# Reading an antibody interface with a DUF2493 protein

The target, a bacterial DUF2493 domain-containing protein: MKLIIAGGRDYRFKPKDIEQLNQLDNITEVVSGGAQGADAEGEQWAAEQGIPIKVFKADWKRYGRGAGPRRNQAMADYADAVALFPGGKGTENMFKHAQKIGLVIYDWRV

The starting antibody Fv: VH: QITLKESGPTLVKPTQTLTLTCTFSGFSLSTVAVGVSWIRQPPGKALEWLASIHSGDKKSYNPSLKSRLTVTKDTSKNQVVLTMTNMDPVDTATYYCAREDIFILAYWGQGTLVTVSS VL: DIQMTQSPSSLSTSVGDRVTITCRASQDLDGYLAWYQQKPGKAPKLLIYDASRLASGVASRFSGSGSGTDFTFTISSLQPEDVATYFCQQDLEFPYTFGQGTKLEIK

Structure prediction before any mutation:
Amino acid sequence: MKLIIAGGRDYRFKPKDIEQLNQLDNITEVVSGGAQGADAEGEQWAAEQGIPIKVFKADWKRYGRGAGPRRNQAMADYADAVALFPGGKGTENMFKHAQKIGLVIYDWRV
Amino acid sequence: QITLKESGPTLVKPTQTLTLTCTFSGFSLSTVAVGVSWIRQPPGKALEWLASIHSGDKKSYNPSLKSRLTVTKDTSKNQVVLTMTNMDPVDTATYYCAREDIFILAYWGQGTLVTVSS
Amino acid sequence: DIQMTQSPSSLSTSVGDRVTITCRASQDLDGYLAWYQQKPGKAPKLLIYDASRLASGVASRFSGSGSGTDFTFTISSLQPEDVATYFCQQDLEFPYTFGQGTKLEIK
Repeated sequence: MKLIIAGGRDYRFKPKDIEQLNQLDNITEVVSGGAQGADAEGEQWAAEQGIPIKVFKADWKRYGRGAGPRRNQAMADYADAVALFPGGKGTENMFKHAQKIGLVIYDWRV
Repeated sequence: QITLKESGPTLVKPTQTLTLTCTFSGFSLSTVAVGVSWIRQPPGKALEWLASIHSGDKKSYNPSLKSRLTVTKDTSKNQVVLTMTNMDPVDTATYYCAREDIFILAYWGQGTLVTVSS
Repeated sequence: DIQMTQSPSSLSTSVGDRVTITCRASQDLDGYLAWYQQKPGKAPKLLIYDASRLASGVASRFSGSGSGTDFTFTISSLQPEDVATYFCQQDLEFPYTFGQGTKLEIK
């Protein structure tokens, strides 16, 4: 299962977040948007678990101010599931793309 | 130069199954991560999206037609195939395939007119 | 499904004129809007994506603007080769939906 880990730029994992992630089975790769906060926390968790990481960088040259949303679309097309942590508009955008393409959604924003 | 070409029958009888093939030139499905969408346009009417097979091989279907549609990809032939069952005269349209660049329909085939009539 | 409504349905104007076509969506698109040109007997051609981004190889006289539910397509100075039907399209959610088109003619 290729898992996106996404959330707010300022979000830091709490012990319950680690417990929830540790309960997920068969994670073969963590997919990250490369941002600070939840993305970075997810990358650190993946590294500690020995799980490979794939980072999707926004293409500002091609998409300009739409690069983040388009990066989220590419992530959703690549992955199998998403774990969403508390965040703002970027996290809501990730949710919408995950829903659009039919990913398994672990919605932990609350 | 990137081109897409639709091929298949131009005349189909009601209830028959339509199979259309999109063939890519100037580009390989095996080397570039792109999707393919199928879109139709009834004469004098708006475009209607039918289905996509995305760059990650996930498929999306128009909910109103989902039970009738199948999209498949054959990377070895550089082709994407659309199958639409139980054709009806209201399905008469020009059928297009288009390349999906992160869900943007960047390149379109020339289209093929399919007429459904007894 | 997201409904897309274009205005006007047809437009006749002169070479060199500024052309404006509008598109209204039934809900906020977050800028997920494209504009296409379709000449008679031809496939659509992508002109604008993400509401305002010019597609590769497209002339600079074409532009797009707008946000939320209201979007505008502009040709700054109409050329003879711009005779076509123009469509908006949303790609926020499936099914992708298109406007009914605006037929542009020269008089």

The site is largely helical. One stretch of the target presents Arg62, Tyr63 and Arg70, continuing to Gln73, Ala74 and the acidic Asp77. Another presents Lys96, His97, Lys100 and Ile101, while nearby loops and the strand residue Phe56 complete the surface.

Antibody residues are labelled VH or VL, and residues without a chain label belong to the target. Numbering runs sequentially along each chain, following no antibody scheme. Every structure and binding effect described here is computed, not measured. Each candidate is compared with the baseline, the best design up to that point.

## Candidate 1

This candidate combines VH p.Lys58Arg with VL p.Tyr32Asp/p.Tyr49Gln. VH Lys58, in CDR-H2, hydrogen-bonds to the backbone of Asp77 and Ala79 and lies against Ile101. VL Tyr32 rests on Arg70 and His97, bonding to Asn93 and His97, while VL Tyr49 contacts Tyr63 and the Arg62 backbone.

The modelled interaction gets weaker, and the baseline stands. No reliable pose emerges. Losing two aromatic rings is a plausible cost, but the three edits cannot be judged separately.

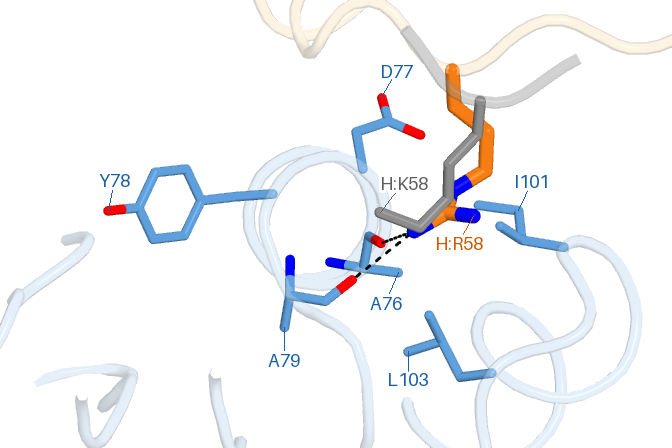
VH p.Lys58Arg, with the old side chain in gray, the new one in orange, and target residues including Asp77, Ala79 and Ile101 in blue. These views use one predicted model apiece and draw its polar contacts as dashes; a bond that most other predictions lack is treated as absent in the text.

## Candidate 2

VH p.Ile104Pro accompanies VL p.Tyr32Asp. The CDR-H3 isoleucine leans on Tyr63 and Arg70, and the CDR-L1 tyrosine also touches Arg70, along with Asn93 and His97.

The pair underperforms in silico and is dropped. Its placement is uncertain, though either edit could strip packing from around Arg70, and proline may also distort the loop.

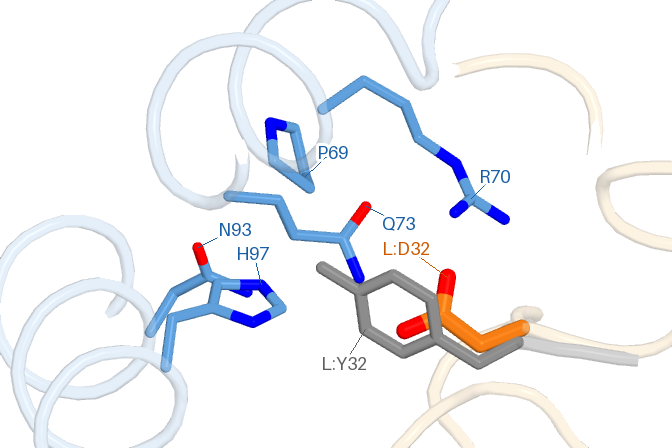
VL p.Tyr32Asp, overlaid on the baseline pose near Arg70, Asn93 and His97.

## Candidate 3

The edits are VL p.Ser52Arg/p.Phe94Tyr. The CDR-L2 serine only grazes Arg65, whereas the CDR-L3 phenylalanine lies against Lys100.

Together they are expected to hurt, so neither is kept. The new contacts are unresolved. An arginine near Arg65 might be repelled, or the tyrosine hydroxyl might lack a partner.

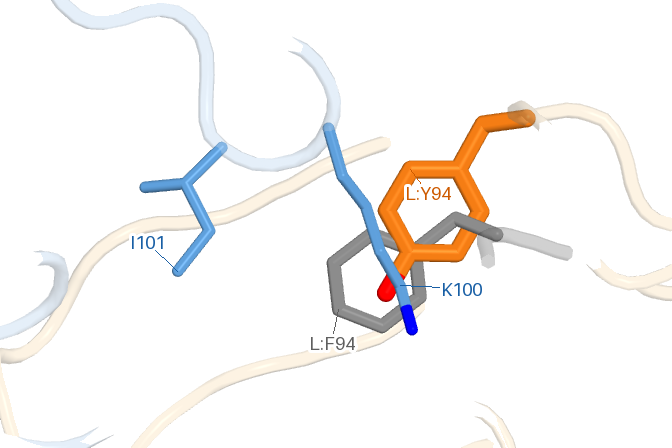
VL p.Phe94Tyr beside Lys100 and Ile101.

## Candidate 4

VH p.Lys58Leu stands alone, replacing the lysine that bonds to the backbone of Asp77 and Ala79.

The modelled interaction weakens, and lysine stays. Although the pose is uncertain, this result belongs to a single edit. Leucine offers hydrocarbon for packing but no charge or side-chain hydrogen-bond donor, which suggests that the lysine's tip matters.

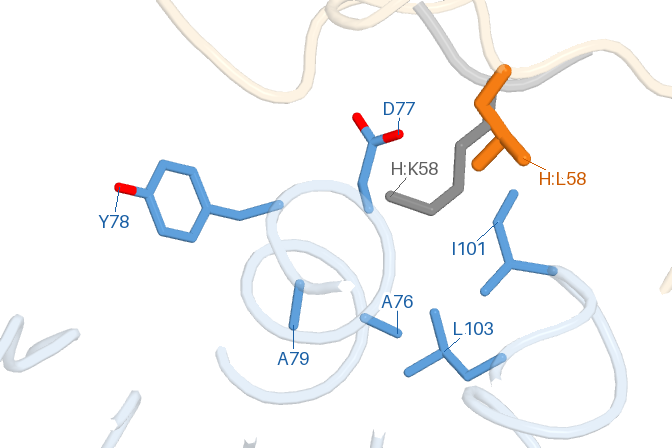
VH p.Lys58Leu, superimposed on the baseline pose with Asp77, Ala79 and Ile101.

## Candidate 5

VL p.Asp91Tyr/p.Leu92Gln changes neighbours in CDR-L3. VL Asp91 forms a salt bridge with Arg70 and bonds through its backbone to Lys100, which VL Leu92 merely brushes.

This candidate underperforms the baseline in silico and is set aside without a dependable pose. The likeliest cost is trading a charge partner of Arg70 for a bulky neutral ring, though that edit is not isolated.

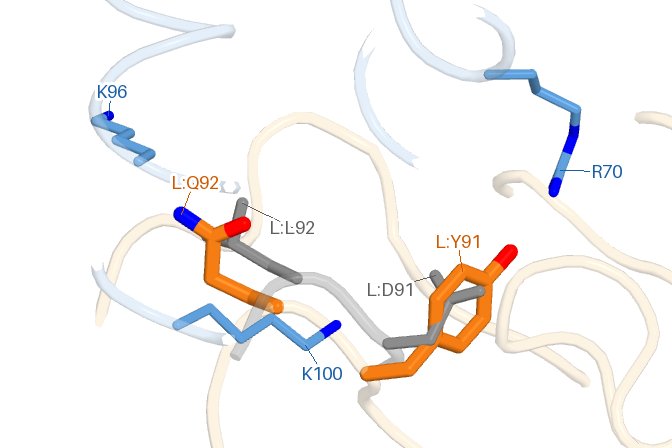
VL p.Asp91Tyr/p.Leu92Gln with Arg70, Lys96 and Lys100.

## Candidate 6

VH p.Gly56Asn is paired with VL p.Glu93Leu. The glycine's backbone hydrogen-bonds to Asp77, and the glutamate has only marginal contact with Lys100.

The combination is expected to hurt, leaving the baseline unchanged. No trustworthy structure explains why. Asparagine may suit the CDR-H2 turn less well, or the lost negative charge may matter near Lys100.

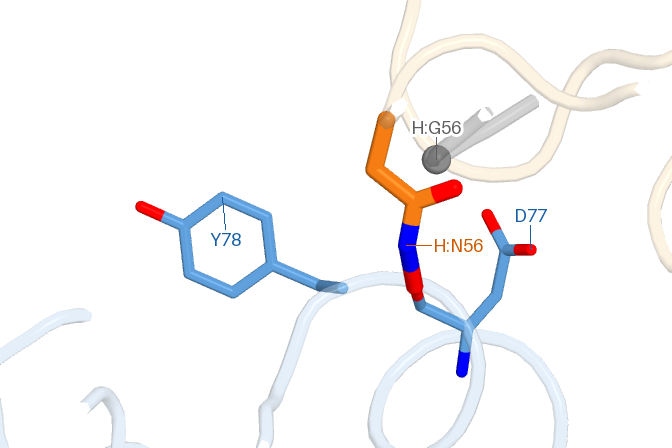
VH p.Gly56Asn next to Asp77 and Tyr78.

## Candidate 7

VH p.Ala106Asp alters a CDR-H3 residue that has no consistent contact with the target.

The modelled interaction gets stronger, and this becomes the baseline. VH Asp106 only just reaches Arg62, but contacts shift elsewhere. VH Val32 settles against Phe56 and Tyr78, and VH Ala33 against Ala74. Meanwhile, VH Ser55 and VH Gly56 lose their backbone bonds to Asp77, and VH Ile104 leaves Tyr63. An added acid near Arg62 may help electrostatically, although so faint a contact hardly explains the gain by itself.

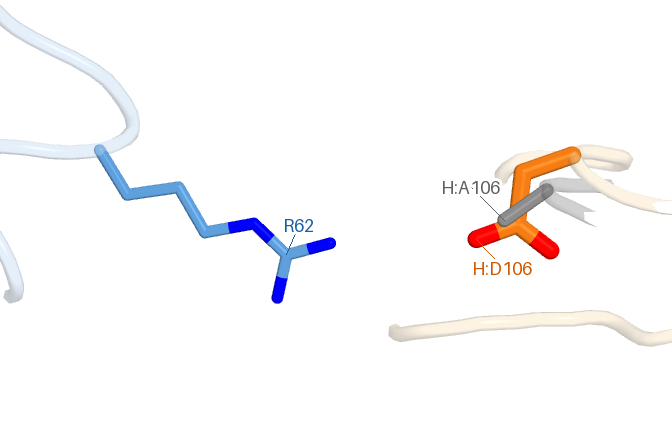
VH p.Ala106Asp and the target's Arg62.

## Candidate 8

VH p.Ala33Val joins VL p.Arg53Asn/p.Glu93Leu. VH Ala33, in CDR-H1, fits against Ala74 and Asp77, with a backbone bond to the latter. VL Arg53 lies on Tyr63 and bonds to the Arg62 backbone, and VL Glu93 skims Lys100.

The modelled interaction becomes far weaker, and the edits are discarded. With no settled pose, the reasons are conjecture: branched valine may crowd a snug spot, and asparagine may be too short to cover Tyr63.

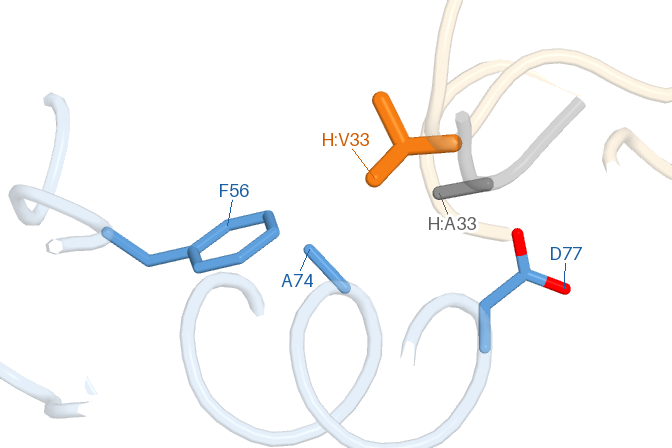
VH p.Ala33Val among Phe56, Ala74 and Asp77.

## Candidate 9

Here VH p.Lys58Gly comes with VL p.Leu92Thr. The lysine engages Asp77, Ala79 and Ile101, while the leucine sits at the fringe of Lys96 and Lys100.

In silico the pair underperforms by a wide margin and is not retained. Its geometry is unresolved. Removing the lysine side chain plausibly hurts, as candidate 4 suggests, but threonine may contribute too.

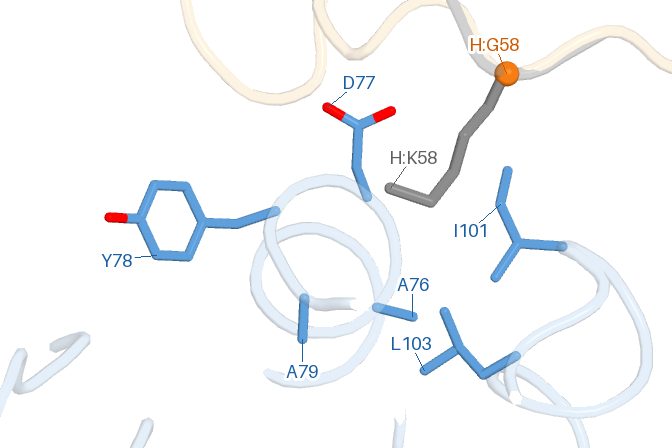
VH p.Lys58Gly, placed on the baseline pose by Asp77, Ala79 and Ile101.

## Candidate 10

The sole edit is VH p.Ser60Glu, at a CDR-H2 position that makes no lasting target contact.

It is expected to hurt greatly, so serine remains. There is no reliable pose, and the baseline's contacts do not explain the loss. A longer, charged side chain might disturb neighbouring antibody residues.

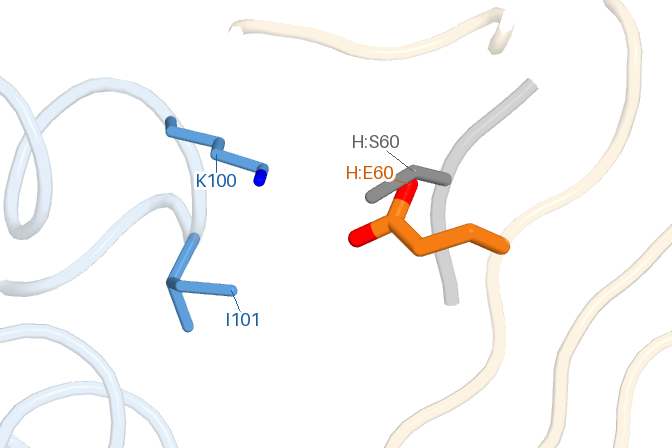
VH p.Ser60Glu, shown with Lys100 and Ile101.

## Candidate 11

This candidate carries VH p.Phe103Glu and VL p.Asp30Tyr. The CDR-H3 phenylalanine presses against Gln73 and Ile101, and the CDR-L1 aspartate forms a salt bridge with Lys96.

The modelled interaction gets much weaker, and the baseline holds. The complex cannot be placed with confidence. Both edits look mismatched, since one puts a charge beside hydrophobic Ile101 and the other removes a charge facing Lys96.

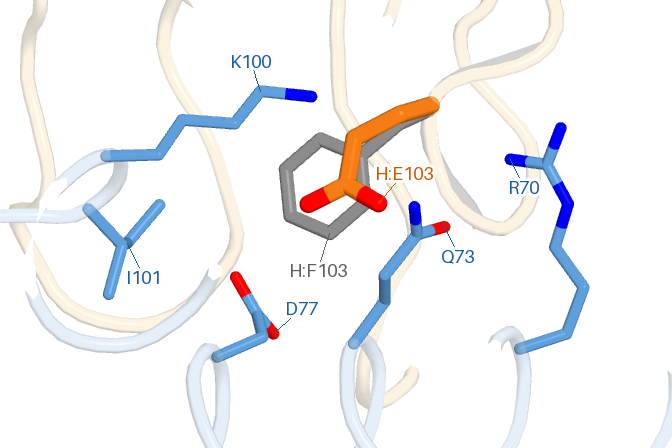
VH p.Phe103Glu, overlaid on the baseline pose near Gln73, Asp77 and Ile101.

## Candidate 12

The edits are VL p.Arg53Trp/p.Leu92Asn. The CDR-L2 arginine contacts Tyr63 and the Arg62 backbone, while the leucine scarcely meets Lys96 and Lys100.

The pair outperforms in silico and becomes the baseline. VL Trp53 gives up the backbone bond but covers Tyr63 and Gly64, and VL Asn92 hydrogen-bonds to Lys96. VH His54 gains packing and a hydrogen bond at Asp77 as VH Ser55 loses its bond there, and VH Ile102 gains contact with Ala74. A broad neutral ring may suit this basic stretch better than arginine, though either edit could supply the benefit.

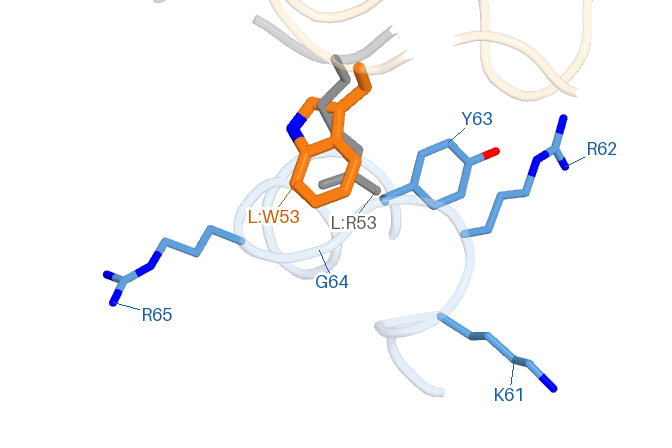
VL p.Arg53Trp alongside Arg62, Tyr63 and Gly64.

## Candidate 13

VH p.Lys58Arg is combined with VL p.Tyr49Trp/p.Asn92Gln. The lysine bonds to the backbone of Asp77 and Ala79, the framework tyrosine touches Tyr63 and bonds to the Arg62 backbone, and the asparagine bonds to Lys96.

The set is expected to help, and all three edits enter the baseline. VH Arg58 keeps the lysine's contacts and adds a salt bridge with Asp77. VL Trp49 stays on Tyr63 without the backbone bond, and VL Gln92 only brushes Lys96 and Lys100. Elsewhere, VH Asp101 now packs against and bonds to Tyr63, VL Ser52 bonds to Arg65, and VH Ala33 loses its bond to Asp77.

The new salt bridge and fuller enclosure of Tyr63 may outweigh the lost bonds. VH Arg58 and VL Gln92 also appear in candidates 1 and 5, a reminder that a group's result need not apply to each member.

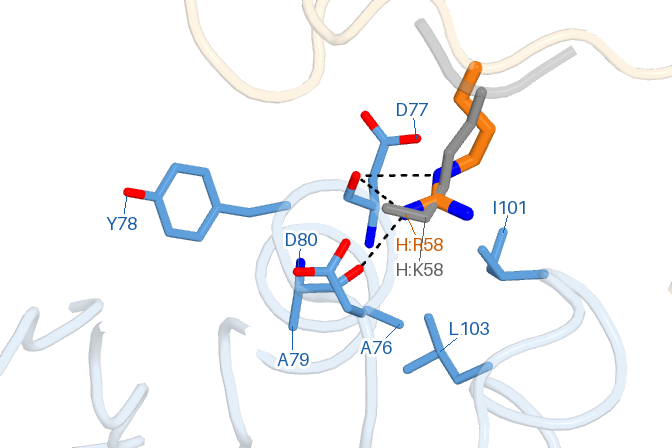
VH p.Lys58Arg with Asp77, Ala79, Asp80 and Ile101.

## Candidate 14

VH p.Arg58Leu and VL p.Asp91Asn replace the salt-bridge partners of Asp77 and Arg70, respectively.

The modelled interaction weakens sharply, and neither edit survives. No dependable pose is available. Asparagine preserves aspartate's shape without its charge, so lost charge pairing is a reasonable explanation, but candidate 4 shows that the leucine can be costly on its own.

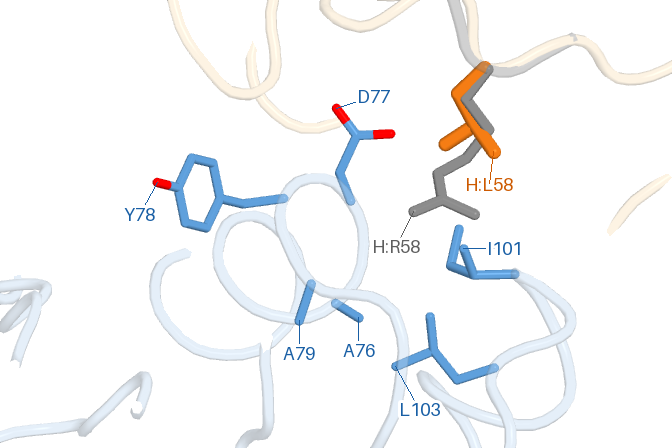
VH p.Arg58Leu, superimposed on the baseline pose beside Asp77, Ala79 and Ile101.

## Candidate 15

VH p.Asp101Leu accompanies VL p.Trp53Lys. The aspartate pairs with Arg62 and hydrogen-bonds to Tyr63, while the tryptophan covers Tyr63 and Gly64.

This candidate greatly underperforms in silico and is dropped. VH Leu101 still touches Tyr63 but makes neither polar interaction, and VL Lys53 only skims Arg65, Gly66 and Pro69. Packing also disappears between VH Arg58 and Asp77 and between VH Ile104 and Tyr63. VH Arg99 no longer sits close to the like-charged Arg62, but that relief apparently cannot offset the lost salt bridge and aromatic cover.

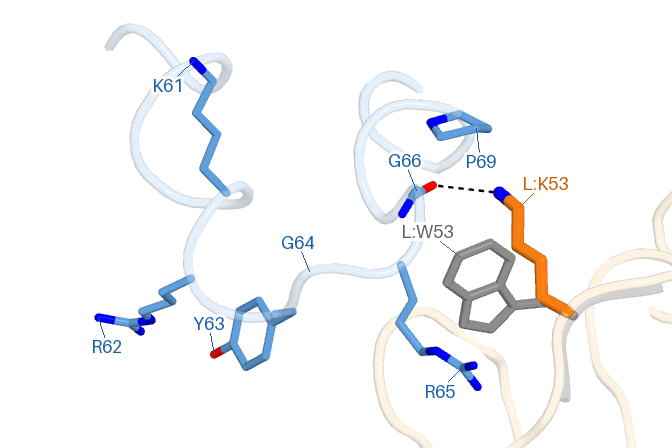
VL p.Trp53Lys with Tyr63, Gly64, Arg65, Gly66 and Pro69.

## Candidate 16

VH p.Arg58His/p.Ile102Phe comes with VL p.Asp30Leu. VH Arg58 pairs with Asp77, and VL Asp30 with Lys96. VH Ile102 nestles among Tyr63, Arg70, Gln73 and Ala74, its backbone bonding to Arg70.

These edits are expected to hurt severely, so the baseline is unchanged. The new arrangement is uncertain. Histidine is shorter than arginine and mostly neutral, phenylalanine may overfill the isoleucine's space, and leucine cannot form a salt bridge.

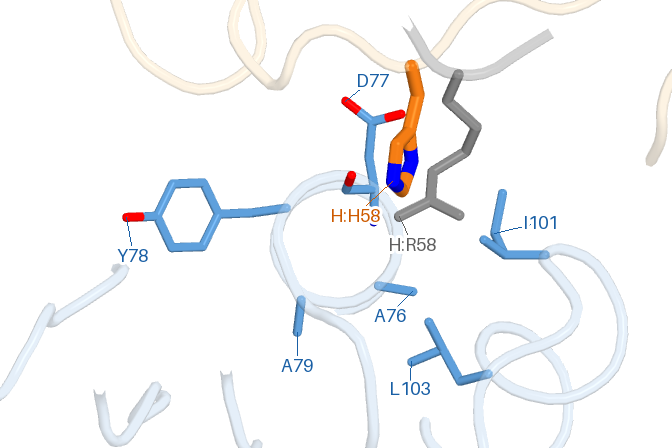
VH p.Arg58His near Asp77, Ala79 and Ile101.

## Candidate 17

VL p.Trp49Leu/p.Trp53Gly/p.Phe94Arg replaces three aromatic residues. Both tryptophans rest on Tyr63, VL Trp53 also meets Gly64, and the phenylalanine lies against Lys100.

The modelled interaction gets far weaker, and the edits are rejected. No convincing pose results. Reduced packing around Tyr63 and a positive charge beside Lys100 are both plausible causes.

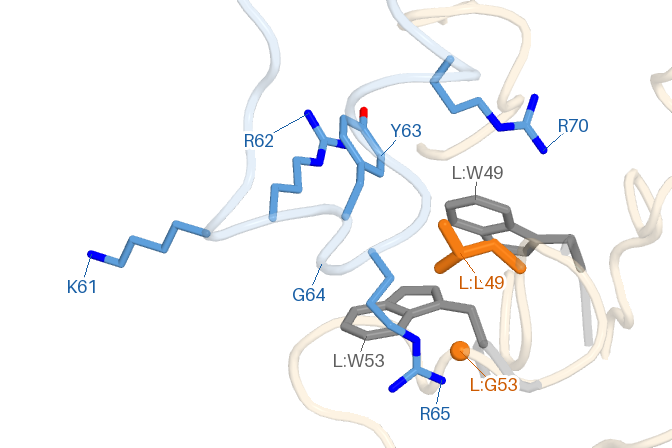
VL p.Trp49Leu/p.Trp53Gly with Arg62, Tyr63, Gly64 and Arg70.

## The resulting design

Candidate 13 is the best overall: VH: QITLKESGPTLVKPTQTLTLTCTFSGFSLSTVAVGVSWIRQPPGKALEWLASIHSGDRKSYNPSLKSRLTVTKDTSKNQVVLTMTNMDPVDTATYYCAREDIFILDYWGQGTLVTVSS VL: DIQMTQSPSSLSTSVGDRVTITCRASQDLDGYLAWYQQKPGKAPKLLIWDASWLASGVASRFSGSGSGTDFTFTISSLQPEDVATYFCQQDQEFPYTFGQGTKLEIK

Relative to the start, it carries VH p.Lys58Arg/p.Ala106Asp and VL p.Tyr49Trp/p.Arg53Trp/p.Leu92Gln. It far outperforms the starting design in silico, and its interface is predicted with confidence.

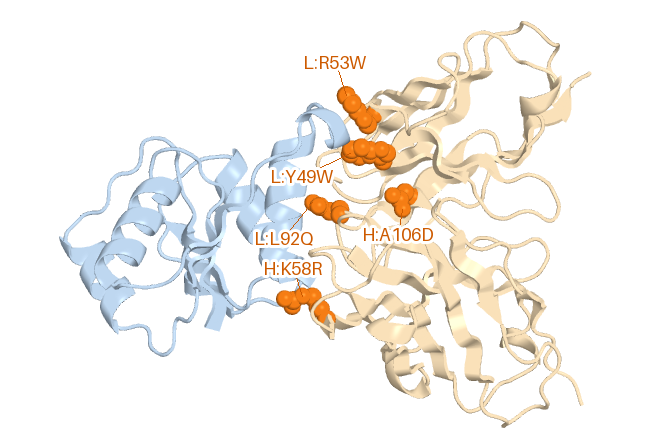
The whole final complex, with the target in pale blue, the antibody in pale orange, and side chains that differ from the start as orange spheres.

## What this target wants from a binder

The predictions favor acids facing the target's basic residues: VH Asp101 at Arg62, VL Asp50 and VL Asp91 at Arg70, and VL Asp30 at Lys96. VH Asp106, near Arg62, is the only edit expected to help that is tested alone. The Asp77 region appears to want the opposite charge, supplied by a long hydrogen-bond donor at VH 58, which is arginine in the best design.

They also favor aromatic and hydrophobic packing around these charge pairs. VL Trp49 and VL Trp53 meet Tyr63, VH Ile102 and VH Ile104 span Tyr63 and Arg70, VL Tyr32 lies on Arg70 and His97, VH Phe103 reaches Ile101, and VL Phe94 rests on Lys100. VL 92 seems more permissive, with leucine, asparagine and glutamine each appearing in a baseline.

The clearest things to avoid are leucine at VH 58 and glutamate at VH 60, each predicted to hurt by itself. Evidence from combined edits is less specific, but it argues against removing the paired acids, replacing interface aromatics with small or charged residues, and enlarging VH Ala33 or VH Ile102.